The target was an OmpA/MotB domain containing protein from Thermodesulfobacteriota, possibly a single domain of it.

Target sequence: MKQALEDSKAASIEREGNLITILLKGDFMFDTNSFIVKPGLYNEIDRISRVLVEYPQTNIIVEGHTDSVGSETYNISLSEKRAIAVQNILTQKNVSPSRISINGLGESQPRATNSTPEGRQQNRRVEVKVSPVGSDPI

Starting antibody Fv, with the heavy and light chains each numbered sequentially: VH: EVQLVQSGAEVKKPGASVKVSCKASGYTFTSDFIHWVRQAPGQGLEWMGRILPYNNYINYAQKFQGRVTMTRDTSISTAYMELSRLRSDDTAVYYCARESLDYWGQGTLVTVSS VL: QSVLTQPPSVSEAPRQRVTISCSGSSSNIGSRGVHWYQQLPGKAPKLLIYYNDKRSAGVSDRFSGSKSGTSASLAISGLQSEDEADYYCAAKDTINMVWVFGGGTKLTVL

This is the structural model for those sequences.
Amino acid sequence: MKQALEDSKAASIEREGNLITILLKGDFMFDTNSFIVKPGLYNEIDRISRVLVEYPQTNIIVEGHTDSVGSETYNISLSEKRAIAVQNILTQKNVSPSRISINGLGESQPRATNSTPEGRQQNRRVEVKVSPVGSDPI
Amino acid sequence: EVQLVQSGAEVKKPGASVKVSCKASGYTFTSDFIHWVRQAPGQGLEWMGRILPYNNYINYAQKFQGRVTMTRDTSISTAYMELSRLRSDDTAVYYCARESLDYWGQGTLVTVSS
Amino acid sequence: QSVLTQPPSVSEAPRQRVTISCSGSSSNIGSRGVHWYQQLPGKAPKLLIYYNDKRSAGVSDRFSGSKSGTSASLAISGLQSEDEADYYCAAKDTINMVWVFGGGTKLTVL
């Protein structure tokens, strides 16, 4: 999985123990205030889906995240719908829905400062967290 | 102004099905969840499920799984809830509500009697 | 019964303050916002408070909400006879991506 995505500008992979986090950059996936996935990202999600189908003994958490612009309540709703949009594509690509859980976290878990445009861009993301079945949930 | 207008009251026999409609106006129908919540006479509110009209993403409450079907027609901004194999304890007012349960329809009384 | 626990009834004199409690768990109130609804007799529920303490548009500042851990409270100050209603708390539960309601609290203004 990691090598399949190393050249991507829209996705990156992080590993912590048994947890693999696939970070999908929000600006490549969505227009402002939208949860409609742009067509240019389907290759990345397709590659992720193929690997996830090959490793069926994994739990998947799809987390939506925003920057701090806008109300907290709006950002929670938008982040949930963005996570649902990614999950919908994964299931269309044969990833079992029973393996996937959804979480819209809004602006509550920033990766970078919200004080700069670059930091806000890093915060606008969807994280696909993959762990073996029977491991502690993250 | 956001409005959710539901279909009229219905009387059904046990074993039948009922389909309640909820027509939305005043917002972008496809972007917001529609929830279905019921309330039996003298009882509390009971969440039945939700649908996101844009992509047909649906969650059902476990109690109704297998008996409830939620659908929508985006061309007329209308959501539907169908409950099958009705029992007398399905007698209730059925509500639709938008998004985080912020705007509610007027309710539809469904009476199940033999 | 209901996943969120509310007292079945509360009562208080006019112009006084009353609180209505709502008790949940780490998977709902503990990790998500709580919302409060007023239901007048014969009417659809009306959103009063969303995400713990935010007042819905047009709702009097006599209504306020708070959350601590897995518990929440709705407070109503300056009680008026028109506040007699059923009050429900609600939250999303992260375990099953569902919404859960409290059993409701009937407020009587004495």
């Amino acid at each position: 999985m990691k090598q399949a995505l190393e050249d991507s500008k829209a996705a990156s992979i992080e590993r912590e123990g048994n947890l693999i986090t696939i970070l999908l950059k929000g600006d490549f996936m969505f227009d402002t205030n939208s949860f409609i996935v742009k067509p240019g990202l389907y290759n990345e999600i397709d590659r992720i889906s193929r690997v996830l189908v090959e490793y069926p003994q994994t739990n998947i958490i799809v987390e939506g995240h925003t920057d701090s612009v806008g109300s907290e309540t709006y950002n929670i709703s938008l982040s949930e719908k963005r996570a649902i949009a990614v999950q919908n594509i994964l299931t269309q690509k044969n990833v079992s829905p029973s393996r996937i859980s959804i979480n819209g976290l809004g602006e509550s878990q920033p990766r970078a400062t919200n004080s700069t445009p670059e930091g806000r861009q890093q915060n606008r993301r969807v994280e696909v967290k993959v762990s073996p079945v029977g491991s502690d949930p993250i | 102004e956001v409005q959710l207008v539901q279909s009229g009251a219905e009387v059904k026999k046990p074993g039948a099905s009922v389909k309640v409609s909820c027509k939305a106006s005043g917002y972008t129908f496809t972007s917001d969840f529609i929830h279905w919540v019921r309330q039996a006479p003298g009882q509390g509110l009971e969440w039945m499920g939700r649908i996101l009209p844009y992509n047909n993403y649906i969650n059902y409450a476990q109690k109704f799984q297998g008996r409830v079907t939620m659908t929508r027609d985006t061309s007329i901004s209308t959501a539907y809830m169908e409950l099958s194999r009705l029992r007398s304890d399905d007698t209730a007012v059925y509500y639709c509500a938008r998004e985080s349960l912020d705007y509610w329809g007027q309710g539809t009384l469904v009476t199940v009697s033999s | 019964q209901s996943v969120l626990t509310q007292p079945p009834s509360v009562s208080e004199a006019p112009r006084q303050r009353v609180t209505i409690s709502c008790s949940g768990s780490s998977s709902n109130i503990g990790s998500r916002g709580v919302h409060w609804y007023q239901q007048l007799p014969g009417k659809a529920p009306k959103l009063l408070i969303y995400y713990n303490d935010k007042r819905s548009a047009g709702v009097s500042d006599r209504f306020s909400g708070s959350k601590s851990g897995t518990s929440a409270s709705l407070a109503i100050s300056g009680l008026q006879s028109e506040d007699e209603a059923d009050y429900y708390c609600a939250a999303k539960d992260t375990i099953n991506m569902v919404w859960v309601f409290g059993g409701g609290t009937k407020l009587t203004v004495l």

All structures and binding effects described here, however plausible, were computed and not measured.

Trial 1 made the light swaps Y50K/Y51F, and predicted binding improved. Both tyrosines had rested against target Thr73, with light Tyr51 also reaching target Ile76. Light Lys50, in the framework, made no lasting contact, while light Phe51 in CDR-L2 lay against target Glu72 at the start of the same helix. Light Met97 also picked up a contact with target Glu80. The pair may have let the light chain sit more comfortably along the helix, but neither swap could be credited alone. This design became the parent.

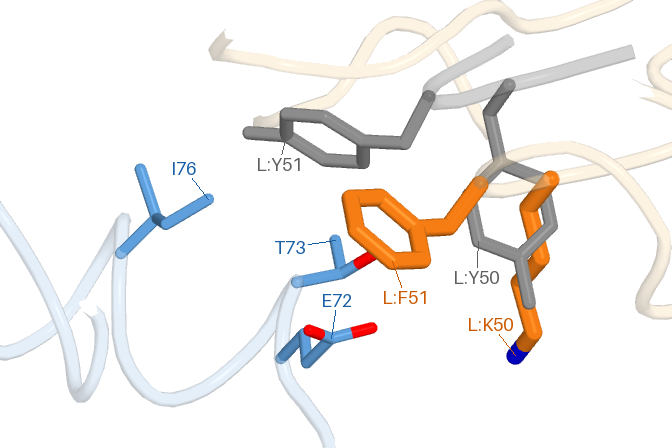
Light Y50K/Y51F near target Glu72, Thr73 and Ile76, with old side chains in gray, new ones in orange and target residues in blue. In every panel, a dashed line is a polar contact in that particular model; a bond that most other predictions lack is treated as absent in the text.

Trial 2 tested heavy N55F in CDR-H2, which improved predicted binding. Heavy Asn55 had only grazed target Ile84 and Asn88. The phenylalanine packed against both, as well as target Phe35 and Ala85, and nearby heavy Leu52 gained a contact with target Ile84. This largely nonpolar patch, where a target loop meets the helix, probably suited a hydrophobic side chain better than a small polar amide. The swap was carried forward.

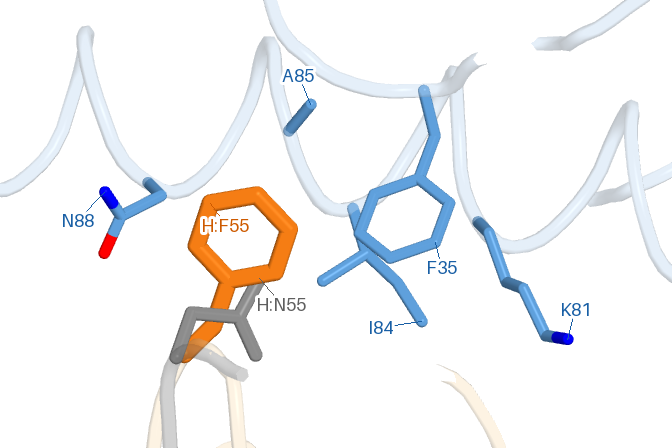
Heavy N55F with target Phe35, Lys81, Ile84, Ala85 and Asn88.

In trial 3, heavy S31D/Y57W with light K92R gave improved predicted binding. Heavy Asp31 in CDR-H1 did what the serine had done, touching target Phe35 and hydrogen bonding through its backbone to target Lys81. Heavy Trp57 in CDR-H2 kept the tyrosine's contact with target Ile84, reached target Ile102 on a strand, and hydrogen bonded to target Gln87. In CDR-L3, light Arg92 preserved the lysine's salt bridge to target Glu80 while adding a hydrogen bond to target Thr73 and packing on target Ile76. The broader indole and the guanidinium, with its several hydrogen bond donors, were plausible contributors, though no swap was isolated. All three entered the parent.

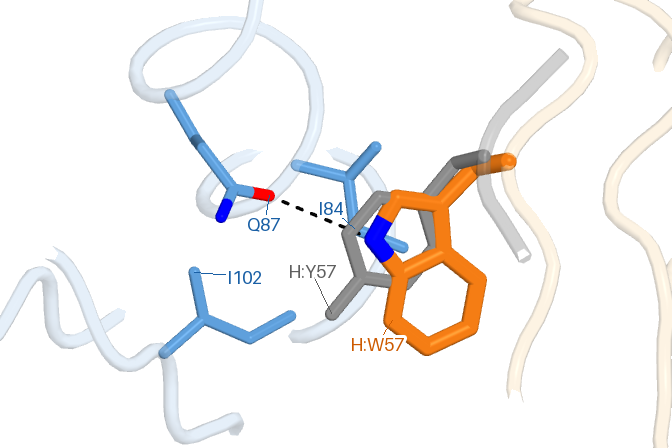
Heavy Y57W with target Ile84, Gln87 and Ile102.

Trial 4 introduced heavy Y54W/S100N and left predicted binding essentially unchanged. In CDR-H2, heavy Trp54 covered target Phe35 and Ile36, just as the tyrosine had. In CDR-H3, heavy Ser100 had hydrogen bonded to target Thr73, whereas the asparagine packed on that residue and bonded to target Ser77. Light Arg92 likewise moved its hydrogen bond from target Thr73 to Ser77, and heavy Glu99 lost its own bond to that serine. The polar contacts seemed to have been reshuffled without net benefit, and the parent was kept.

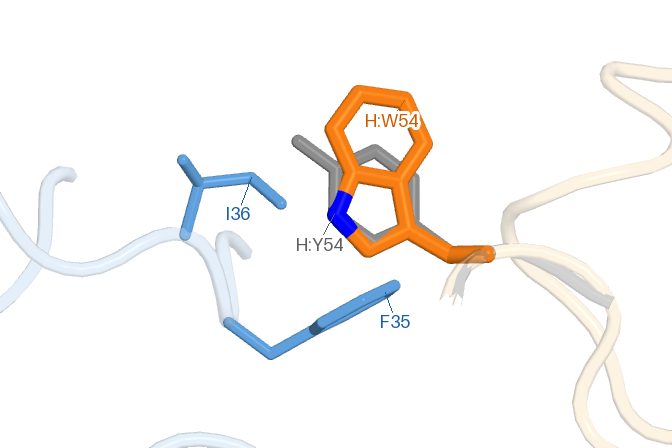
Heavy Y54W beside target Phe35 and Ile36.

Trial 5 combined heavy L52F/Y54D/F55E, and predicted binding was sharply reduced. Heavy Phe52 added target Phe35 to the leucine's contacts with target Lys81 and Ile84. Heavy Asp54, however, held only target Phe35 and gave up Ile36. Heavy Glu55 touched target Ile84 and hydrogen bonded to Asn88, but lost Phe35 and Ala85. Elsewhere, heavy Asp31 left target Phe35, light Arg92 lost its bond to target Thr73, and light Lys54 lost the salt bridge it made with target Glu72 in the parent. Placing two carboxylates against a nonpolar surface was the likeliest cost, since they would shed water with little in return. The swaps were discarded.

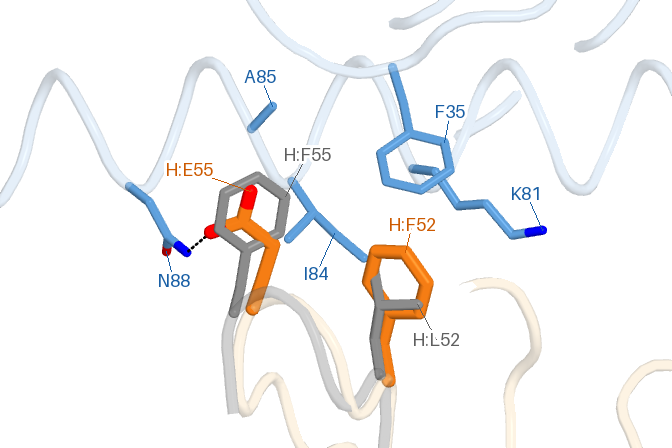
Heavy L52F/F55E with target Phe35, Lys81, Ile84, Ala85 and Asn88.

With heavy F55V in trial 6, predicted binding stayed about level. Of the phenylalanine's four target partners, the valine retained only Asn88, while heavy Leu52 gained a contact with target Phe35. The large ring was apparently dispensable, perhaps because the neighboring leucine covered part of the patch and the position remained nonpolar. The parent kept heavy Phe55.

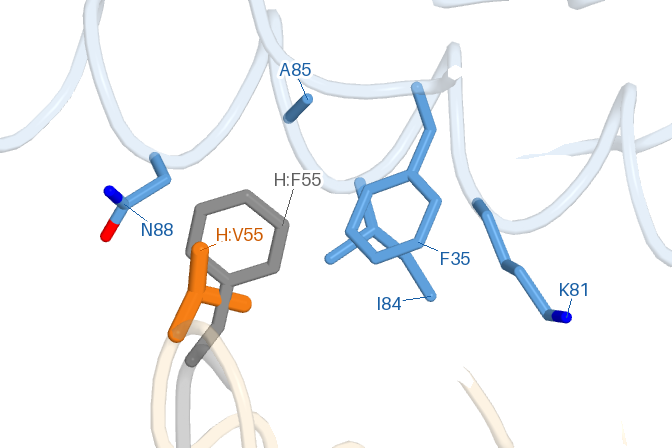
Heavy F55V with target Phe35, Lys81, Ile84, Ala85 and Asn88.

Trial 7 paired heavy F33Y/S100G with light K50H and greatly reduced predicted binding. Heavy Phe33 in CDR-H1 had packed on target Lys81 and Ile84, which the tyrosine hardly reached. Heavy Gly100 lacked the serine's hydrogen bond to target Thr73, although light His50 formed one where the lysine had been idle. The binder also shifted. Heavy Leu52 traded target Lys81 and Ile84 for Phe35, heavy Phe55 traded target Ile84 for Ile36, and heavy Trp57 gained target Ala85. The added hydroxyl may have fitted poorly against the helix, or the glycine may have loosened CDR-H3, but the trial could not separate these effects. None of the swaps was kept.

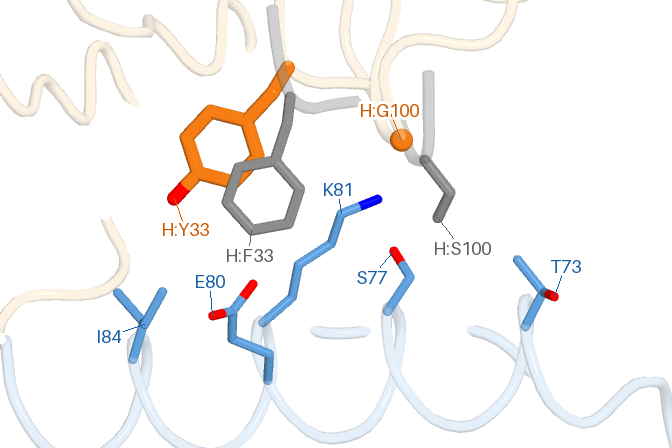
Heavy F33Y/S100G with target Thr73, Ser77, Glu80, Lys81 and Ile84.

Predicted binding was reduced in trial 8, which made heavy Y54T and light F51L/M97R. Heavy Thr54 touched target Phe35 but, unlike the tyrosine, missed Ile36. Light Leu51 kept the phenylalanine's contact with target Glu72. In CDR-L3, light Met97 had spanned target Glu80, Ile102 and Asn103. The arginine kept the latter two and hydrogen bonded to the backbone of target Ile102, but left Glu80. Light Arg92 also lost its bond to target Thr73. The new hydrogen bond presumably did not make up for the lost contacts, and the parent stood.

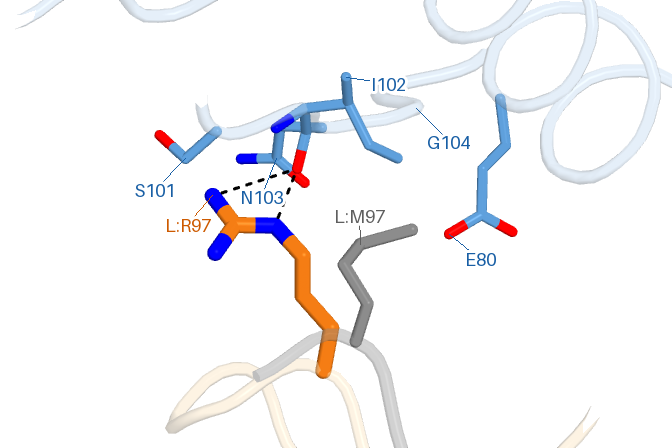
Light M97R with target Glu80, Ser101, Ile102, Asn103 and Gly104.

Trial 9, heavy D31E, produced no appreciable change in predicted binding. Like the aspartate, the glutamate packed on target Phe35 and used its backbone to hydrogen bond to target Lys81. Serine had made the same contacts, suggesting that the main chain's placement mattered more here than side chain length. Heavy Asp31 stayed.

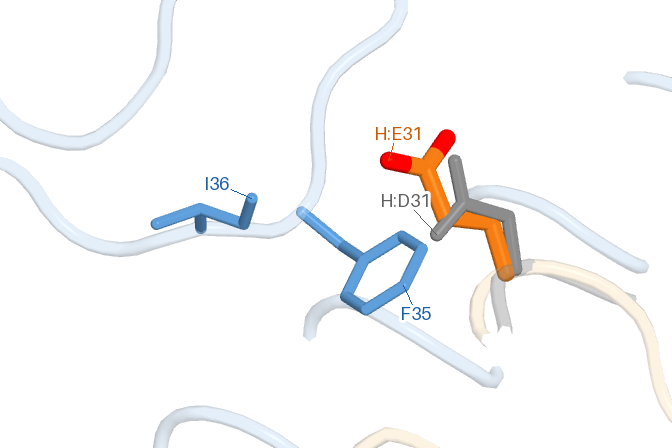
Heavy D31E near target Phe35 and Ile36.

Heavy Y54K and light M97Q came together in trial 10, where predicted binding was strongly reduced. Heavy Lys54 still reached the tyrosine's partners, target Phe35 and Ile36, but brought a charge to them. Light Gln97 lost the methionine's packing and merely brushed target Ile100, Ser101 and Ile102. The binding pose moved: heavy Leu52 left target Lys81 and Ile84, and heavy Asp31 left target Phe35. Meanwhile, heavy Leu52 and Trp57 gained target Phe35, and heavy Phe55 gained target Ile36. As in trial 7, a large loss accompanied heavy Leu52 slipping off the helix. Making two packing positions more polar may have unseated the binder, and both swaps were dropped.

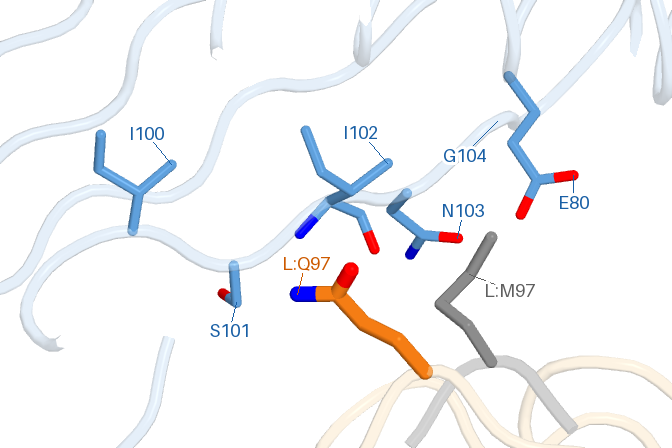
Light M97Q with target Glu80, Ile100, Ser101, Ile102, Asn103 and Gly104.

Trial 11 tried heavy F55L, with predicted binding effectively unchanged. The leucine retained target Phe35, Ile84 and Ala85, losing only Asn88, and heavy Leu52 again gained target Phe35. Together with the valine result, this suggested that heavy position 55 needed hydrophobic character more than a particular shape. The parent was not replaced.

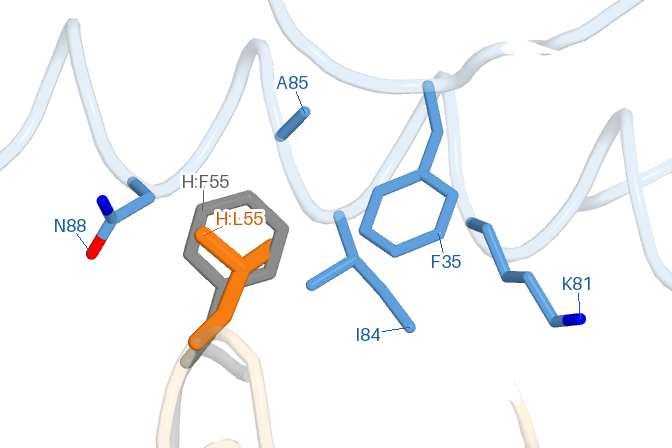
Heavy F55L with target Phe35, Lys81, Ile84, Ala85 and Asn88.

In trial 12, heavy F55N with light F51R reduced predicted binding by a wide margin. The restored asparagine again made only glancing contact with target Ile84 and Asn88, undoing the packing gained in trial 2. Light Arg51 kept the phenylalanine's contact with target Glu72 and added a salt bridge to it. However, light Lys54 lost its bridge to the same glutamate, and light Arg92 lost its bond to target Thr73. One ion pair thus replaced another, and the loss of hydrophobic packing probably explained at least part of the decline. Neither swap was retained.

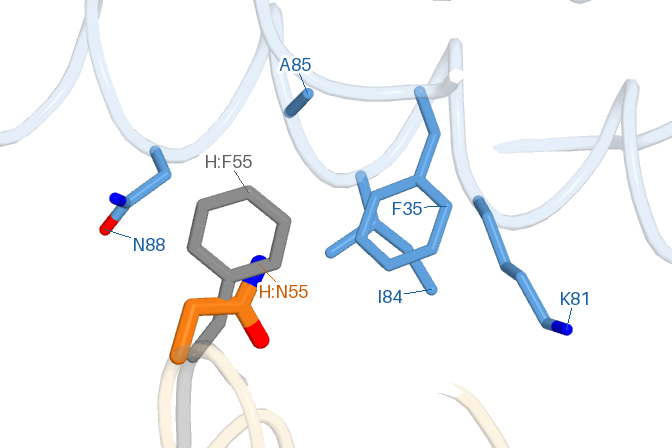
Heavy F55N with target Phe35, Lys81, Ile84, Ala85 and Asn88.

Trial 13 made heavy F55R and light F51K/K54H, and predicted binding was severely reduced. In the parent, heavy Phe55 had covered the patch around target Ile84, while light Phe51 and Lys54 had engaged target Glu72. The variant could not be placed on the target with any confidence, so no new contacts were available to explain the result. A charge on the nonpolar patch would fit the earlier pattern, but the light swaps could also have contributed. The variant was set aside.

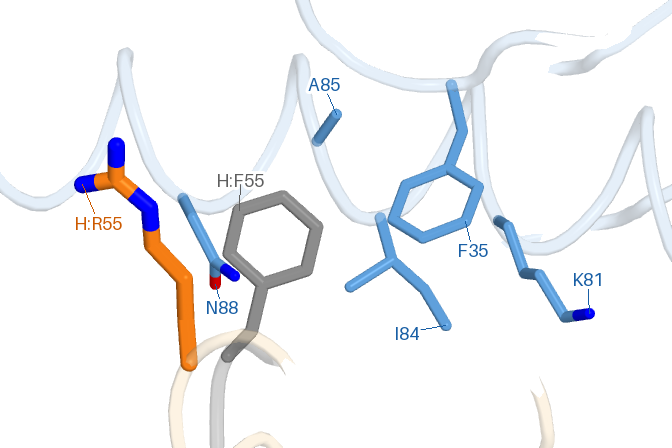
Heavy F55R with target Phe35, Lys81, Ile84, Ala85 and Asn88.

After light F51Y/K54L in trial 14, predicted binding was about the same. Light Tyr51 packed on target Glu72 as the phenylalanine had. Light Leu54, also in CDR-L2, gave up the lysine's salt bridge to that residue and found no stable partner. The bridge therefore seemed to be worth little, as is common for ion pairs exposed to water. The parent was retained.

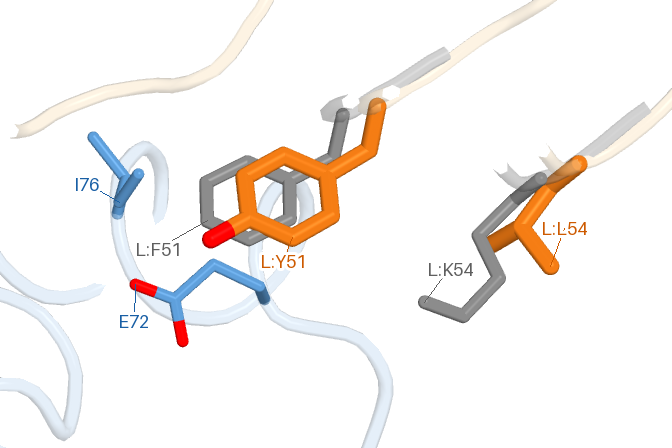
Light F51Y/K54L near target Glu72 and Ile76.

The best design overall was the parent from trial 3, carrying heavy S31D/N55F/Y57W and light Y50K/Y51F/K92R. Its predicted binding was greatly improved over the start, and its interface was modelled with confidence.

Final sequence: VH: EVQLVQSGAEVKKPGASVKVSCKASGYTFTDDFIHWVRQAPGQGLEWMGRILPYFNWINYAQKFQGRVTMTRDTSISTAYMELSRLRSDDTAVYYCARESLDYWGQGTLVTVSS VL: QSVLTQPPSVSEAPRQRVTISCSGSSSNIGSRGVHWYQQLPGKAPKLLIKFNDKRSAGVSDRFSGSKSGTSASLAISGLQSEDEADYYCAARDTINMVWVFGGGTKLTVL

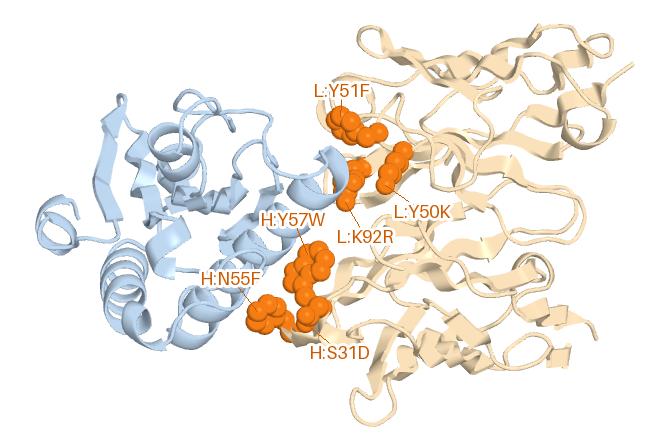
The whole final complex, with the target in pale blue, the binder in pale orange and side chains that differ from the start as orange spheres.

Taken together, the predictions favored hydrophobic cover for target Phe35, Ile36, Ile84 and Ala85, supplied by heavy Phe33, Leu52, Tyr54, Phe55 and Trp57. The clearest evidence was at heavy 55, where phenylalanine beat asparagine and valine or leucine served about as well. An aromatic residue appeared to suit heavy 54, while heavy Trp57 and light Met97 extended the packing to target Ile102.

The favored design also met the helix with complementary charges. Heavy Asp32 and Glu99 paired with target Lys81, and heavy Arg50 and light Arg92 with target Glu80, although none of these charges was tested by removal. Light Arg32, also untested, hydrogen bonded to target Asn103 and the backbone of Gly104, and heavy Ser100 to target Thr73. There appeared to be more latitude at heavy 31, which accepted either acidic residue, and around target Glu72, where an aromatic at light 51 sufficed without the salt bridge from light 54.

The predictions argued against charged or small polar residues at heavy 54 and 55, polar replacements for light Met97, and combinations that drew heavy Phe33 or Leu52 away from target Lys81 and Ile84. Most of these warnings came from grouped swaps and were less certain for any single position. Across those trials, a new hydrogen bond or salt bridge did not rescue predicted binding when nonpolar packing was lost.